Student: An isoleucine on a helix rich in arginines and glutamates marks the site on our target, a carboxymuconolactone decarboxylase family protein from Actinoplanes.

The target reads: MTHPDHCRVRLLEQEEVTVPRIREIYRIEQQAGRVRNLTRATAHSAAVWQTTTKALQIYDALRCVDRRLVDLLCLYTSLLNGCDYCVDDAAGEALRQGWQPGELLALGEKHADVYPAATVAALRYAAVLVKGGDAVDEDLLVELRRHFSSDEALVELTAVLSMKNFWNRFATALRIPPEGKCADPALRQSLFDLSRTLAD

The starting minibinder, 81 residues long, reads: EEKIKELKEEFEDEDLEDLVDLFEDFFYIFKRVFRDNNNTVSDEDIEKFREIFKEMLKEFFGDNDPDTDEVVDALMEKIIQ

Computed backbone of the complex, before any changes:
Amino acid sequence: MTHPDHCRVRLLEQEEVTVPRIREIYRIEQQAGRVRNLTRATAHSAAVWQTTTKALQIYDALRCVDRRLVDLLCLYTSLLNGCDYCVDDAAGEALRQGWQPGELLALGEKHADVYPAATVAALRYAAVLVKGGDAVDEDLLVELRRHFSSDEALVELTAVLSMKNFWNRFATALRIPPEGKCADPALRQSLFDLSRTLAD
Amino acid sequence: EEKIKELKEEFEDEDLEDLVDLFEDFFYIFKRVFRDNNNTVSDEDIEKFREIFKEMLKEFFGDNDPDTDEVVDALMEKIIQ
């Protein structure tokens, strides 16, 4: 079992938060029914909460990399890193962006059989970056450049994948539990099971 | 624009930048929470956010600052665009 016995930090309740601006975030998120576990974990440190909230905004600010692709890549990176919290979160967002459940589960199949060439190249890049930046080779860069030709595009792609690795490590290290952001429990469990296969 | 210039004159640039950063962070979280399947937020929900932010700023500026509504309106106009 690679996850979780219990979260390694207290997931703060609203009345435990001492920083006023973070308490206001709790009020906003509560309007949607509950405060995210990531918010409750990062609320221990105003500096961490503020910095990571700014960093999260990159996913909505990209010019060169399509949002649907970003969400698929975030899910795949999270599957490879074994981060159930992030798998749950990324799957929920991918579904909102119009991905079908079967398309998400296809991340366990031969990618060339399911996805266009640009997506296959990006998924290959995601897998390499899970291993580390030194694992990137020239053949991969040539193939990436066929689809993401500008430096701006490559920087955007590299940044979103690297940021997802940051979140995967943060959430797994603290054992932050998933919270049902992928609303279909059968799909969520299937993706968790796929993650166990891929993370090996 | 004109209200933003007045804010800069009333507050030092550092304080104004902090206020804009705070608003942007709150608005980002709000959008993430309330966006629908087409990535849109309703006008009704945007008005909810405006009221929440006004209440928060009243604590920052104090109850007796009549410009709070104008500050929020200027920030909303700048950021929502």
């Amino acid at each position: 079992m690679t996850h979780p016995d219990h979260c390694r930090v207290r997931l703060l309740e609203q009345e435990e938060v001492t920083v006023p601006r973070i308490r206001e975030i709790y009020r906003i998120e509560q309007q949607a029914g509950r405060v995210r576990n990531l918010t409750r974990a990062t609320a221990h440190s105003a500096a961490v909460w503020q910095t990571t909230t700014k960093a999260l905004q990159i996913y909505d600010a990209l010019r060169c990399v399509d949002r649907r692709l970003v969400d698929l890549l975030c899910l795949y990176t999270s599957l490879l890193n074994g981060c159930d919290y992030c798998v749950d979160d990324a799957a929920g967002e991918a579904l909102r962006q119009g991905w079908q459940p079967g398309e998400l589960l296809a991340l366990g199949e031969k990618h060339a059989d399911v996805y266009p060439a640009a997506t296959v190249a990006a998924l290959r890049y995601a897998a390499v970056l899970v291993k580390g930046g030194d694992a990137v080779d020239e053949d991969l860069l040539v193939e990436l450049r066929r689809h993401f030709s500008s430096d701006e595009a490559l920087v955007e792609l590299t940044a979103v994948l690297s940021m997802k690795n940051f979140w995967n490590r943060f959430a797994t290290a603290l054992r932050i539990p998933p919270e049902g952001k992928c609303a279909d429990p059968a799909l969520r469990q299937s993706l968790f099971d796929l993650s166990r296969t891929l993370a090996d | 624009e004109e209200k933003i210039k007045e804010l800069k004159e009333e507050f030092e640039d550092e304080d104004l930048e902090d206020l804009v950063d705070l608003f942007e962070d709150f608005f980002y979280i709000f959008k993430r929470v309330f966006r629908d399947n087409n990535n849109t937020v309703s006008d009704e929900d945007i008005e909810k956010f405006r009221e929440i932010f006004k209440e928060m700023l009243k604590e920052f500026f104090g109850d007796n600052d009549p410009d709070t509504d104008e500050v929020v309106d200027a920030l909303m106009e700048k950021i929502i665009q």

Tutor: Every structure here is predicted, and every binding outcome is computed from the modelled interface rather than measured. The starting binder has no reliable placement on the target. Each design is compared with the parent, meaning the best design so far.

Student: What happens with Tyr28Phe/Val33Ala, in the binder's second helix?

Tutor: Predicted binding is improved, and this becomes the parent. The binder now has a defined position, with Phe28 against target Leu56 and Gln57, and Ala33 grazing target Glu29 and Ala32. Shedding a hydroxyl may suit the leucine's nonpolar surface, but either swap could be responsible.

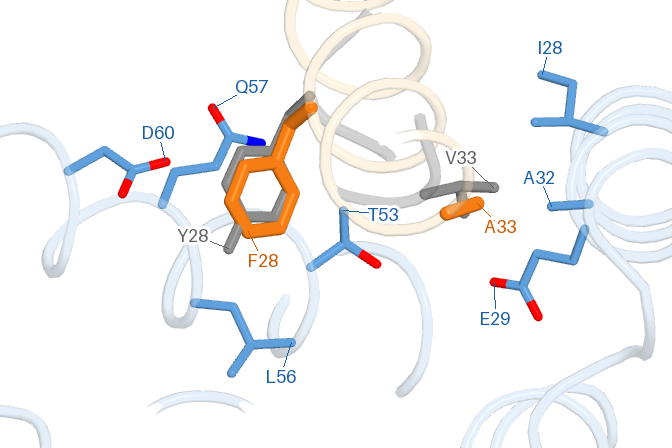
Tyr28Phe/Val33Ala near target Glu29, Ala32, Leu56 and Gln57, with old side chains gray, new ones orange and target residues blue. These views use one predicted model apiece and draw its polar contacts as dashes; the text follows the consensus of the predictions, so the two can differ.

Student: And Phe26Met/Ile29Gly, on the same helix?

Tutor: That pair reduces predicted binding. In the parent, Phe26 lies across target Arg21, Glu24, Ile25 and Ile28, while Ile29 meets target Ile25, Glu29 and Thr53. After the swaps, the binder's placement is uncertain. Glycine removes a side chain and can loosen a helix, which may contribute.

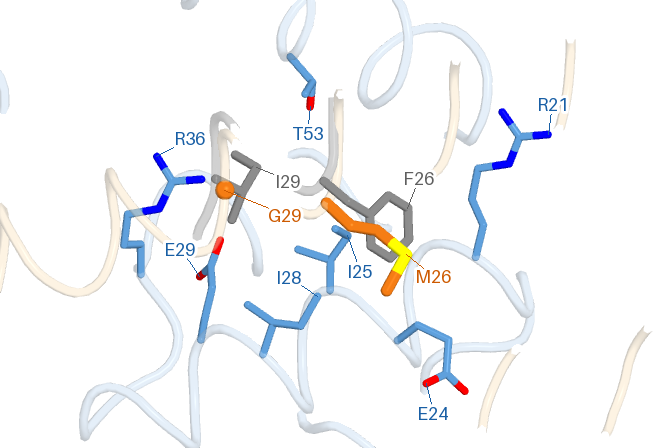
Phe26Met/Ile29Gly beside target Arg21, Ile25, Ile28 and Thr53.

Student: What about Ile29Tyr/Phe30Met?

Tutor: Predicted binding is reduced, again without a dependable docking position. Tyrosine may be too bulky for the space binder Ile29 fills, and methionine may not replace the ring of binder Phe30 against target Ile28.

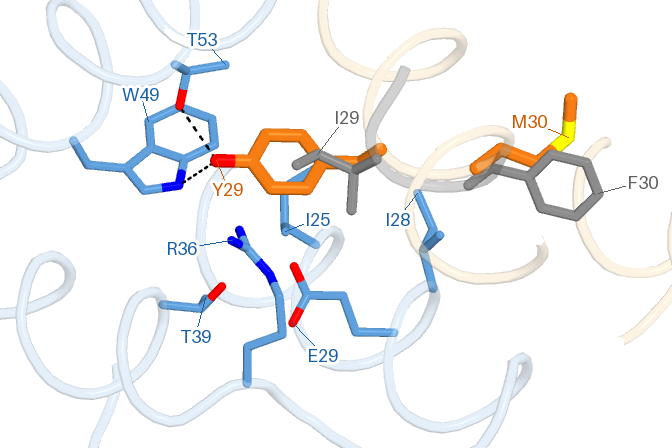
Ile29Tyr/Phe30Met with target Ile25, Ile28, Glu29 and Thr53.

Student: How does Asn39Lys/Glu55Asp fare?

Tutor: Predicted binding is greatly improved, and both swaps carry forward. In the binder's loop, Asn39 only brushes target Arg96 and Gln97, whereas Lys39 rests against target Ala32 and hydrogen-bonds to its backbone, suggesting a shifted pose. On the third helix, Glu55 has no lasting partner, but the shorter Asp55 forms a salt bridge with target Arg27, despite target Glu24 nearby. Binder Asp36 also gains a bridge to target Lys181. The credit cannot be divided between the swaps.

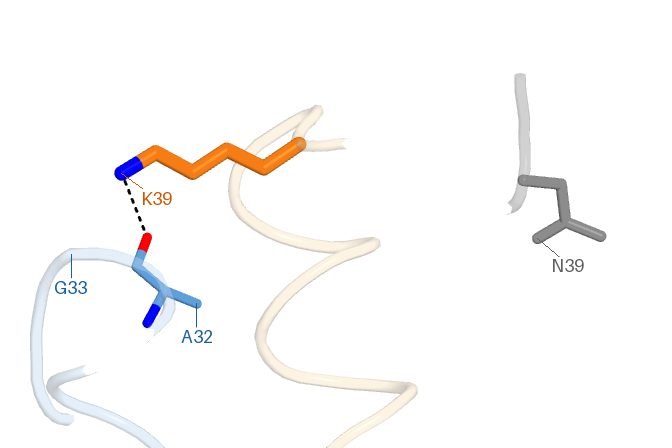
Asn39Lys near target Ala32 and Gly33, with the old binder laid onto the new pose.

Student: What does Asp21Tyr/Phe28Ala do?

Tutor: It reduces predicted binding. The binder loses both Asp21's salt bridge with target Lys54 and Phe28's contact with target Leu56 and Gln57. Neither replacement engages the target consistently, so either loss could matter.

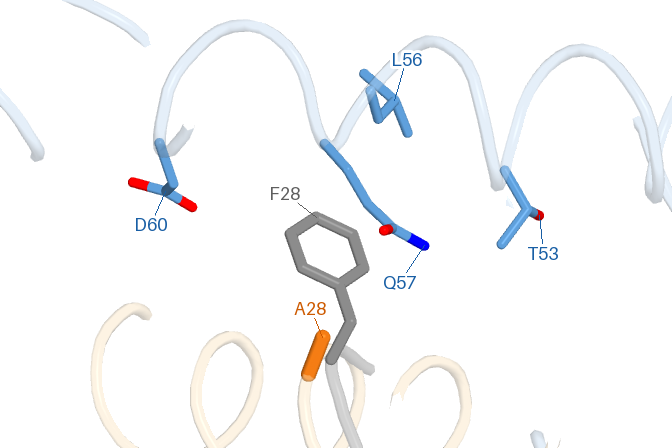
Phe28Ala opposite target Thr53, Leu56, Gln57 and Asp60.

Student: And Phe28Met/Met56Trp?

Tutor: Here predicted binding is reduced. Binder Met28 reaches target Thr53 and Gln57 but misses Leu56, and binder Arg32 loses its bridge to target Asp89. On the third helix, Trp56 meets target Arg21 and Glu24 just as methionine does. A flexible chain at 28 may be a poor substitute for a flat ring.

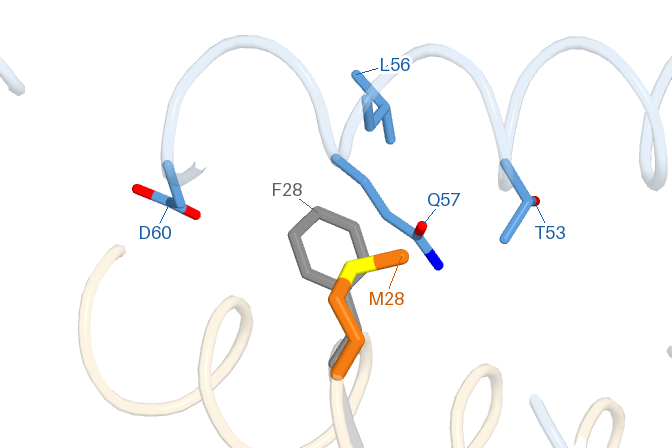
Phe28Met beside target Thr53, Leu56 and Gln57.

Student: What comes of Phe28Gly/Phe34Ile?

Tutor: Predicted binding is sharply reduced. Glycine leaves target Leu56 and Gln57 without their ring. Further along the binder's second helix, Phe34 covers target Gln31 and Ala32, while Ile34 keeps only Ala32. Lost packing and a less stable helix are both plausible causes.

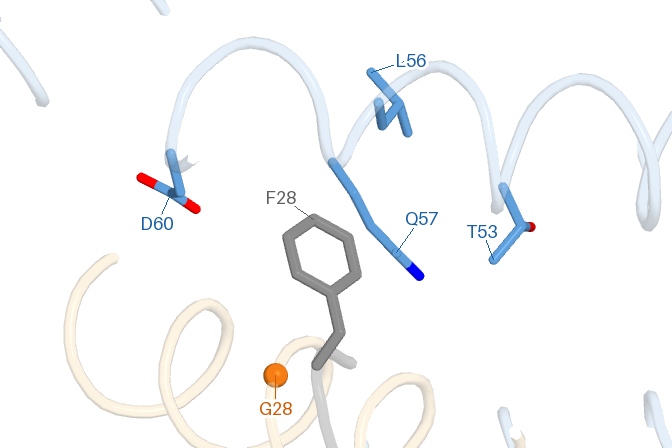
Phe28Gly facing target Thr53, Leu56 and Gln57.

Student: How about Asp18Glu/Leu22Ile/Phe60Glu?

Tutor: This improves predicted binding and becomes the parent. All three swaps converge on target Arg21. From the second helix, Glu18 skims it where aspartate has no stable contact, and Ile22 sits against it more fully than leucine. From the third, Glu60 forms a salt bridge with it, replacing an unengaged phenylalanine. Binder Glu59 also gains a bridge to target Arg23. Arginine offers a charged tip and a nonpolar stem, and this combination seems to use both.

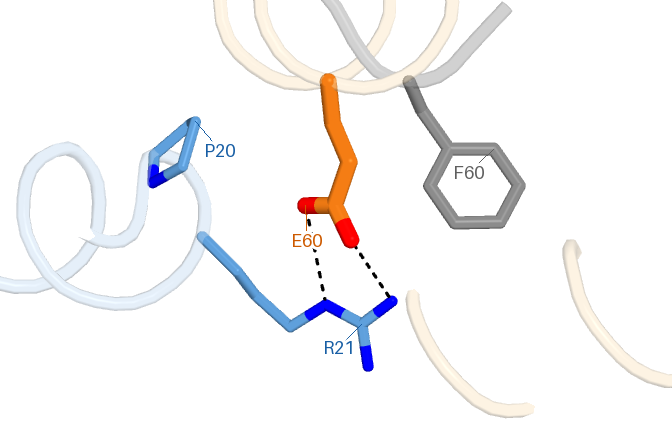
Phe60Glu next to target Pro20 and Arg21.

Student: What follows from Phe26His/Phe34Gln?

Tutor: Predicted binding is reduced. Binder His26 hydrogen-bonds to the backbone of target Arg21 but loses contact with Glu24, and binder Gln34 only grazes target Gln31 and Ala32. Binder Lys39 moves its hydrogen bond from target Ala32 to Gln31. Thinner packing at 34 may be part of the cost.

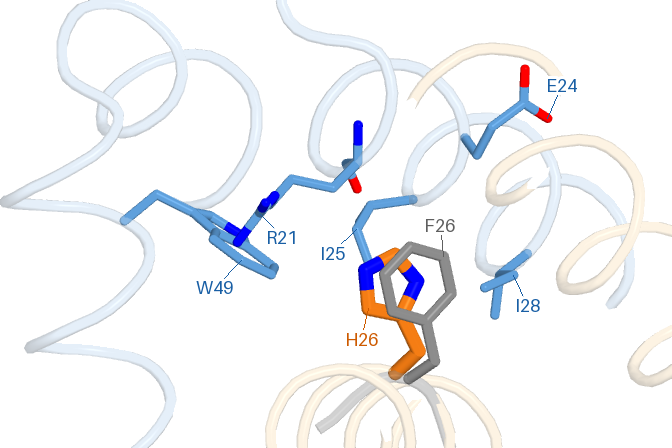
Phe26His among target Arg21, Glu24, Ile25 and Ile28.

Student: And Phe26His/Ile29Met/Phe34Gln?

Tutor: These swaps also reduce predicted binding. Binder His26 now hydrogen-bonds to target Glu24 and reaches Trp49, losing Ile28. Binder Met29 keeps target Ile25 and Thr53 but not Glu29, and Gln34 hardly meets target Ala32. The binder also loses its links from Arg32 to target Asp89 and from Asn37 to target Arg34.

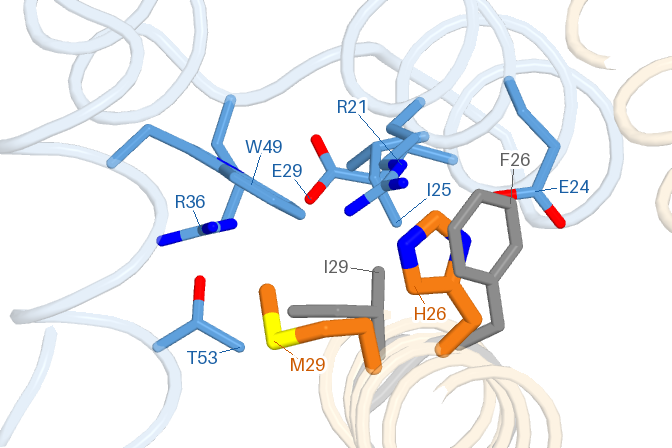
Phe26His/Ile29Met with target Glu24, Ile25, Trp49 and Thr53.

Student: What does Arg32Lys/Lys48Asp give?

Tutor: Predicted binding is essentially unchanged, so the parent stays. Binder Lys32 gives up the bridge to target Asp89 and leans on target Arg36. On the third helix, Asp48 removes a positive charge near target Arg27 but retains little contact with Gln31. Losses and relief may cancel.

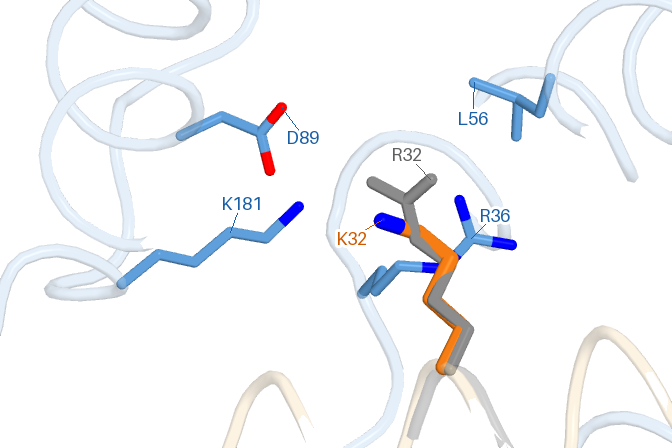
Arg32Lys near target Arg36, Asp89 and Lys181.

Student: What about Phe26His/Ile29Met?

Tutor: Predicted binding is reduced, even with binder Phe34 intact. His26 bonds to the backbone of target Arg21, Met29 again misses target Glu29, and the same links to target Asp89 and Arg34 disappear. The pair therefore carries a cost without Phe34Gln, though neither member is isolated.

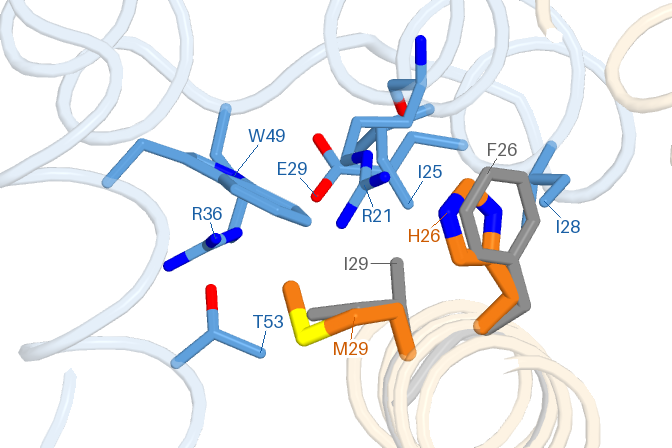
Phe26His/Ile29Met beside target Arg21, Ile25, Glu29 and Thr53.

Student: How does Ile29Ala/Phe49Val/Glu60Lys turn out?

Tutor: It greatly reduces predicted binding. Binder Ala29 retains only target Ile25. On the third helix, Val49 loses phenylalanine's contact with target Ile28 and just brushes Gln31, while Lys60 cannot pair with the positive target Arg21. New salt bridges elsewhere apparently fail to offset two smaller hydrophobic side chains and a reversed charge.

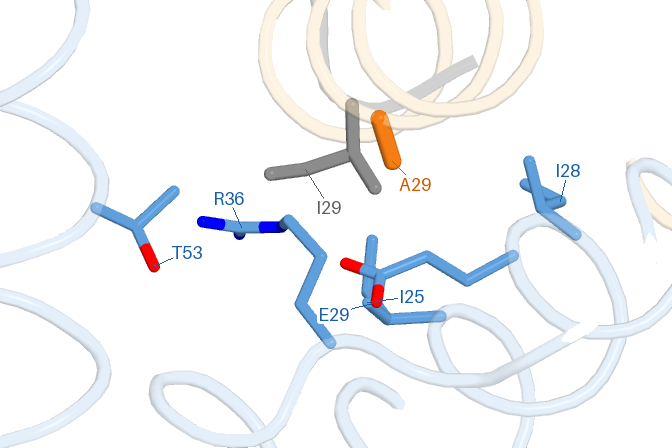
Ile29Ala opposite target Ile25, Glu29 and Thr53.

Student: And Ile22Val/Lys48Asn?

Tutor: That leaves predicted binding about the same, and neither swap is kept. Binder Val22 still rests against target Arg21, so the smaller branched side chain seems adequate. Asn48 has less contact with target Gln31 than lysine does, but avoids the like charge near target Arg27.

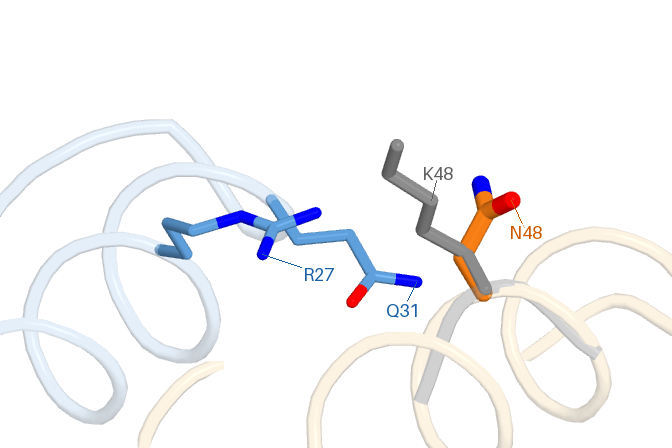
Lys48Asn beside target Arg27 and Gln31.

Student: What happens with Asp25Glu/Phe34His/Asp55Asn?

Tutor: Predicted binding is reduced. On the binder's second helix, Asp25 bridges to target Lys54 and hydrogen-bonds to Gln57. The longer Glu25 does neither, lying against target Trp49 and Thr53, so reach may matter as well as charge. Binder His34 keeps only target Ala32, and neutral Asn55 loses the bridge to target Arg27.

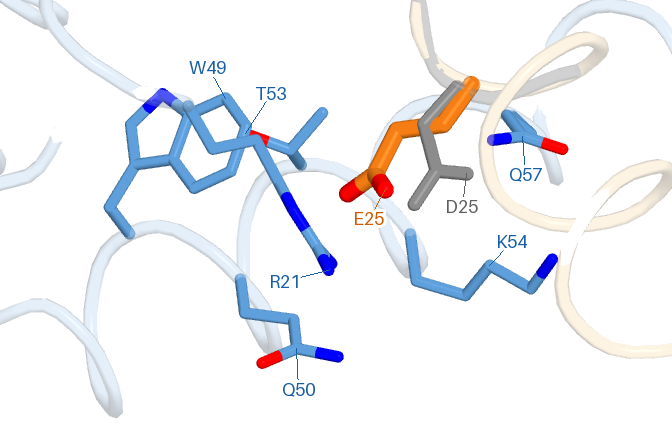
Asp25Glu among target Trp49, Thr53, Lys54 and Gln57.

Student: What is the effect of Arg35Ala/Met56Ile?

Tutor: The result is reduced predicted binding. Arg35, late in the binder's second helix, bridges to target Asp60 and Glu93. Alanine keeps the backbone hydrogen bond to target Arg96 but cannot pair with those acids. Binder Ile56 holds target Glu24 while losing Arg21, which may add to the cost.

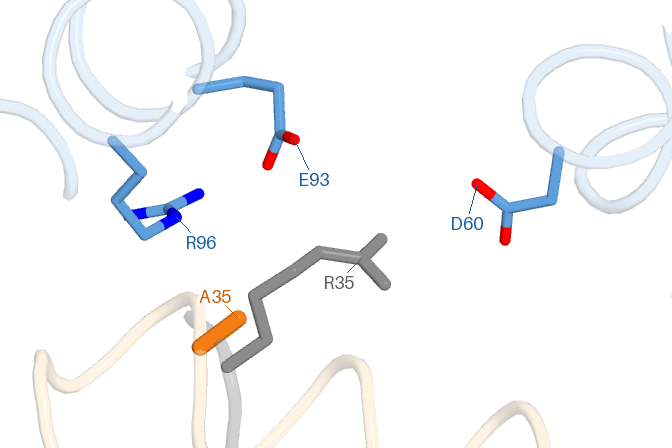
Arg35Ala with target Asp60, Glu93 and Arg96.

Student: How about Phe28Leu/Phe49Ile?

Tutor: Predicted binding is strongly reduced. Binder Leu28 touches target Thr53 and Gln57 but misses Leu56, and Ile49 no longer reaches target Ile28. Binder Arg32 also loses its bridge to target Asp89. Both replacements are hydrophobic, which suggests that ring size and shape count at one or both positions.

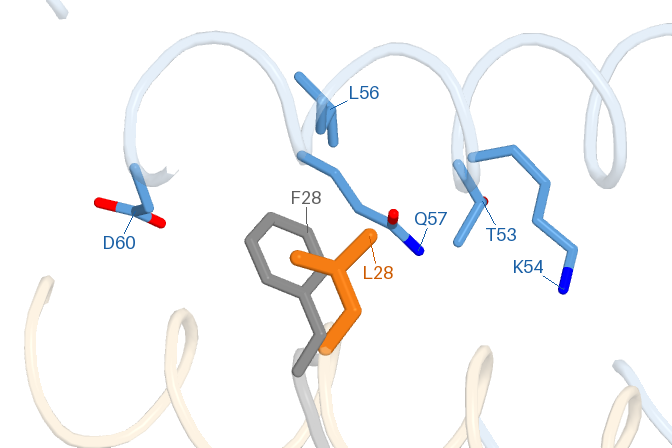
Phe28Leu near target Thr53, Leu56 and Gln57.

Student: And Phe26Ala/Glu60Asp?

Tutor: Predicted binding is roughly unchanged, and the parent is retained. Binder Ala26 only skims target Ile25 and Ile28, while Asp60 preserves the bridge to target Arg21. Binder Ile29 gains contact with target Trp49, and Met56 with target Ile25, perhaps compensating for the missing ring. The earlier reductions involving position 26 thus cannot simply be blamed on losing phenylalanine.

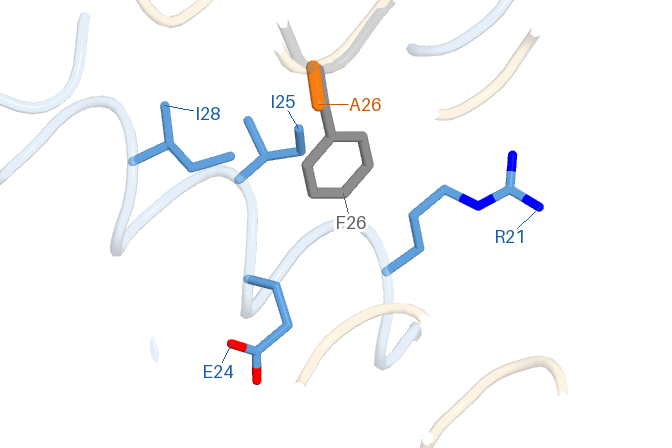
Phe26Ala facing target Arg21, Glu24, Ile25 and Ile28.

Student: Which design comes out best overall?

Tutor: The one carrying Asp18Glu/Leu22Ile/Tyr28Phe/Val33Ala/Asn39Lys/Glu55Asp/Phe60Glu. Its predicted binding is greatly improved over the start, and its interface is modelled with confidence.

Its sequence is: EEKIKELKEEFEDEDLEELVDIFEDFFFIFKRAFRDNNKTVSDEDIEKFREIFKDMLKEEFGDNDPDTDEVVDALMEKIIQ

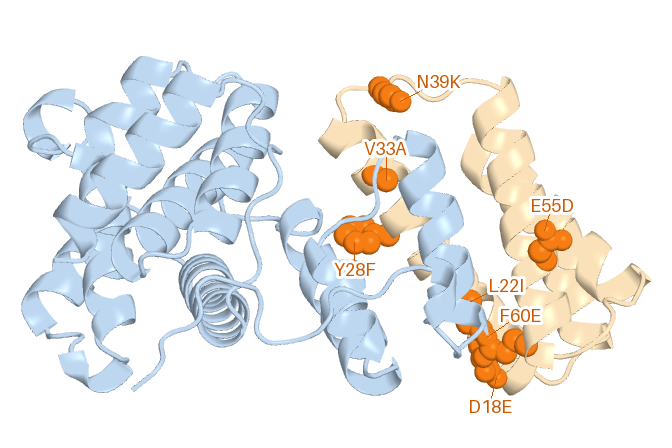
The whole final complex, with the target pale blue, the binder pale orange and side chains that differ from the start as orange spheres.

Student: So what does this target want from a binder?

Tutor: The predictions favor a hydrophobic center spread over two binder helices, although the swaps always come in groups, so individual roles are inferred. Binder Phe28 covers target Leu56 and Gln57, and branched Ile29 fits between target Ile25 and Thr53. Binder Phe30 and Phe49 meet target Ile28, and Phe34 covers target Gln31 and Ala32.

Around that center, they favor matched charges: binder Asp21 and Asp25 for target Lys54, Asp55 for target Arg27, either acid at 60 for target Arg21, and Arg35 for target Asp60 and Glu93. Binder Lys39 adds a hydrogen bond to the target's backbone.

Binder positions 22, 32 and 48 appear to tolerate some change, and 26 accepts alanine alongside Glu60Asp. The predictions argue against replacing the phenylalanines at 28, 34 and 49, even with other hydrophobic residues, and against reshaping Ile29, lengthening Asp25, or removing or reversing those matched charges.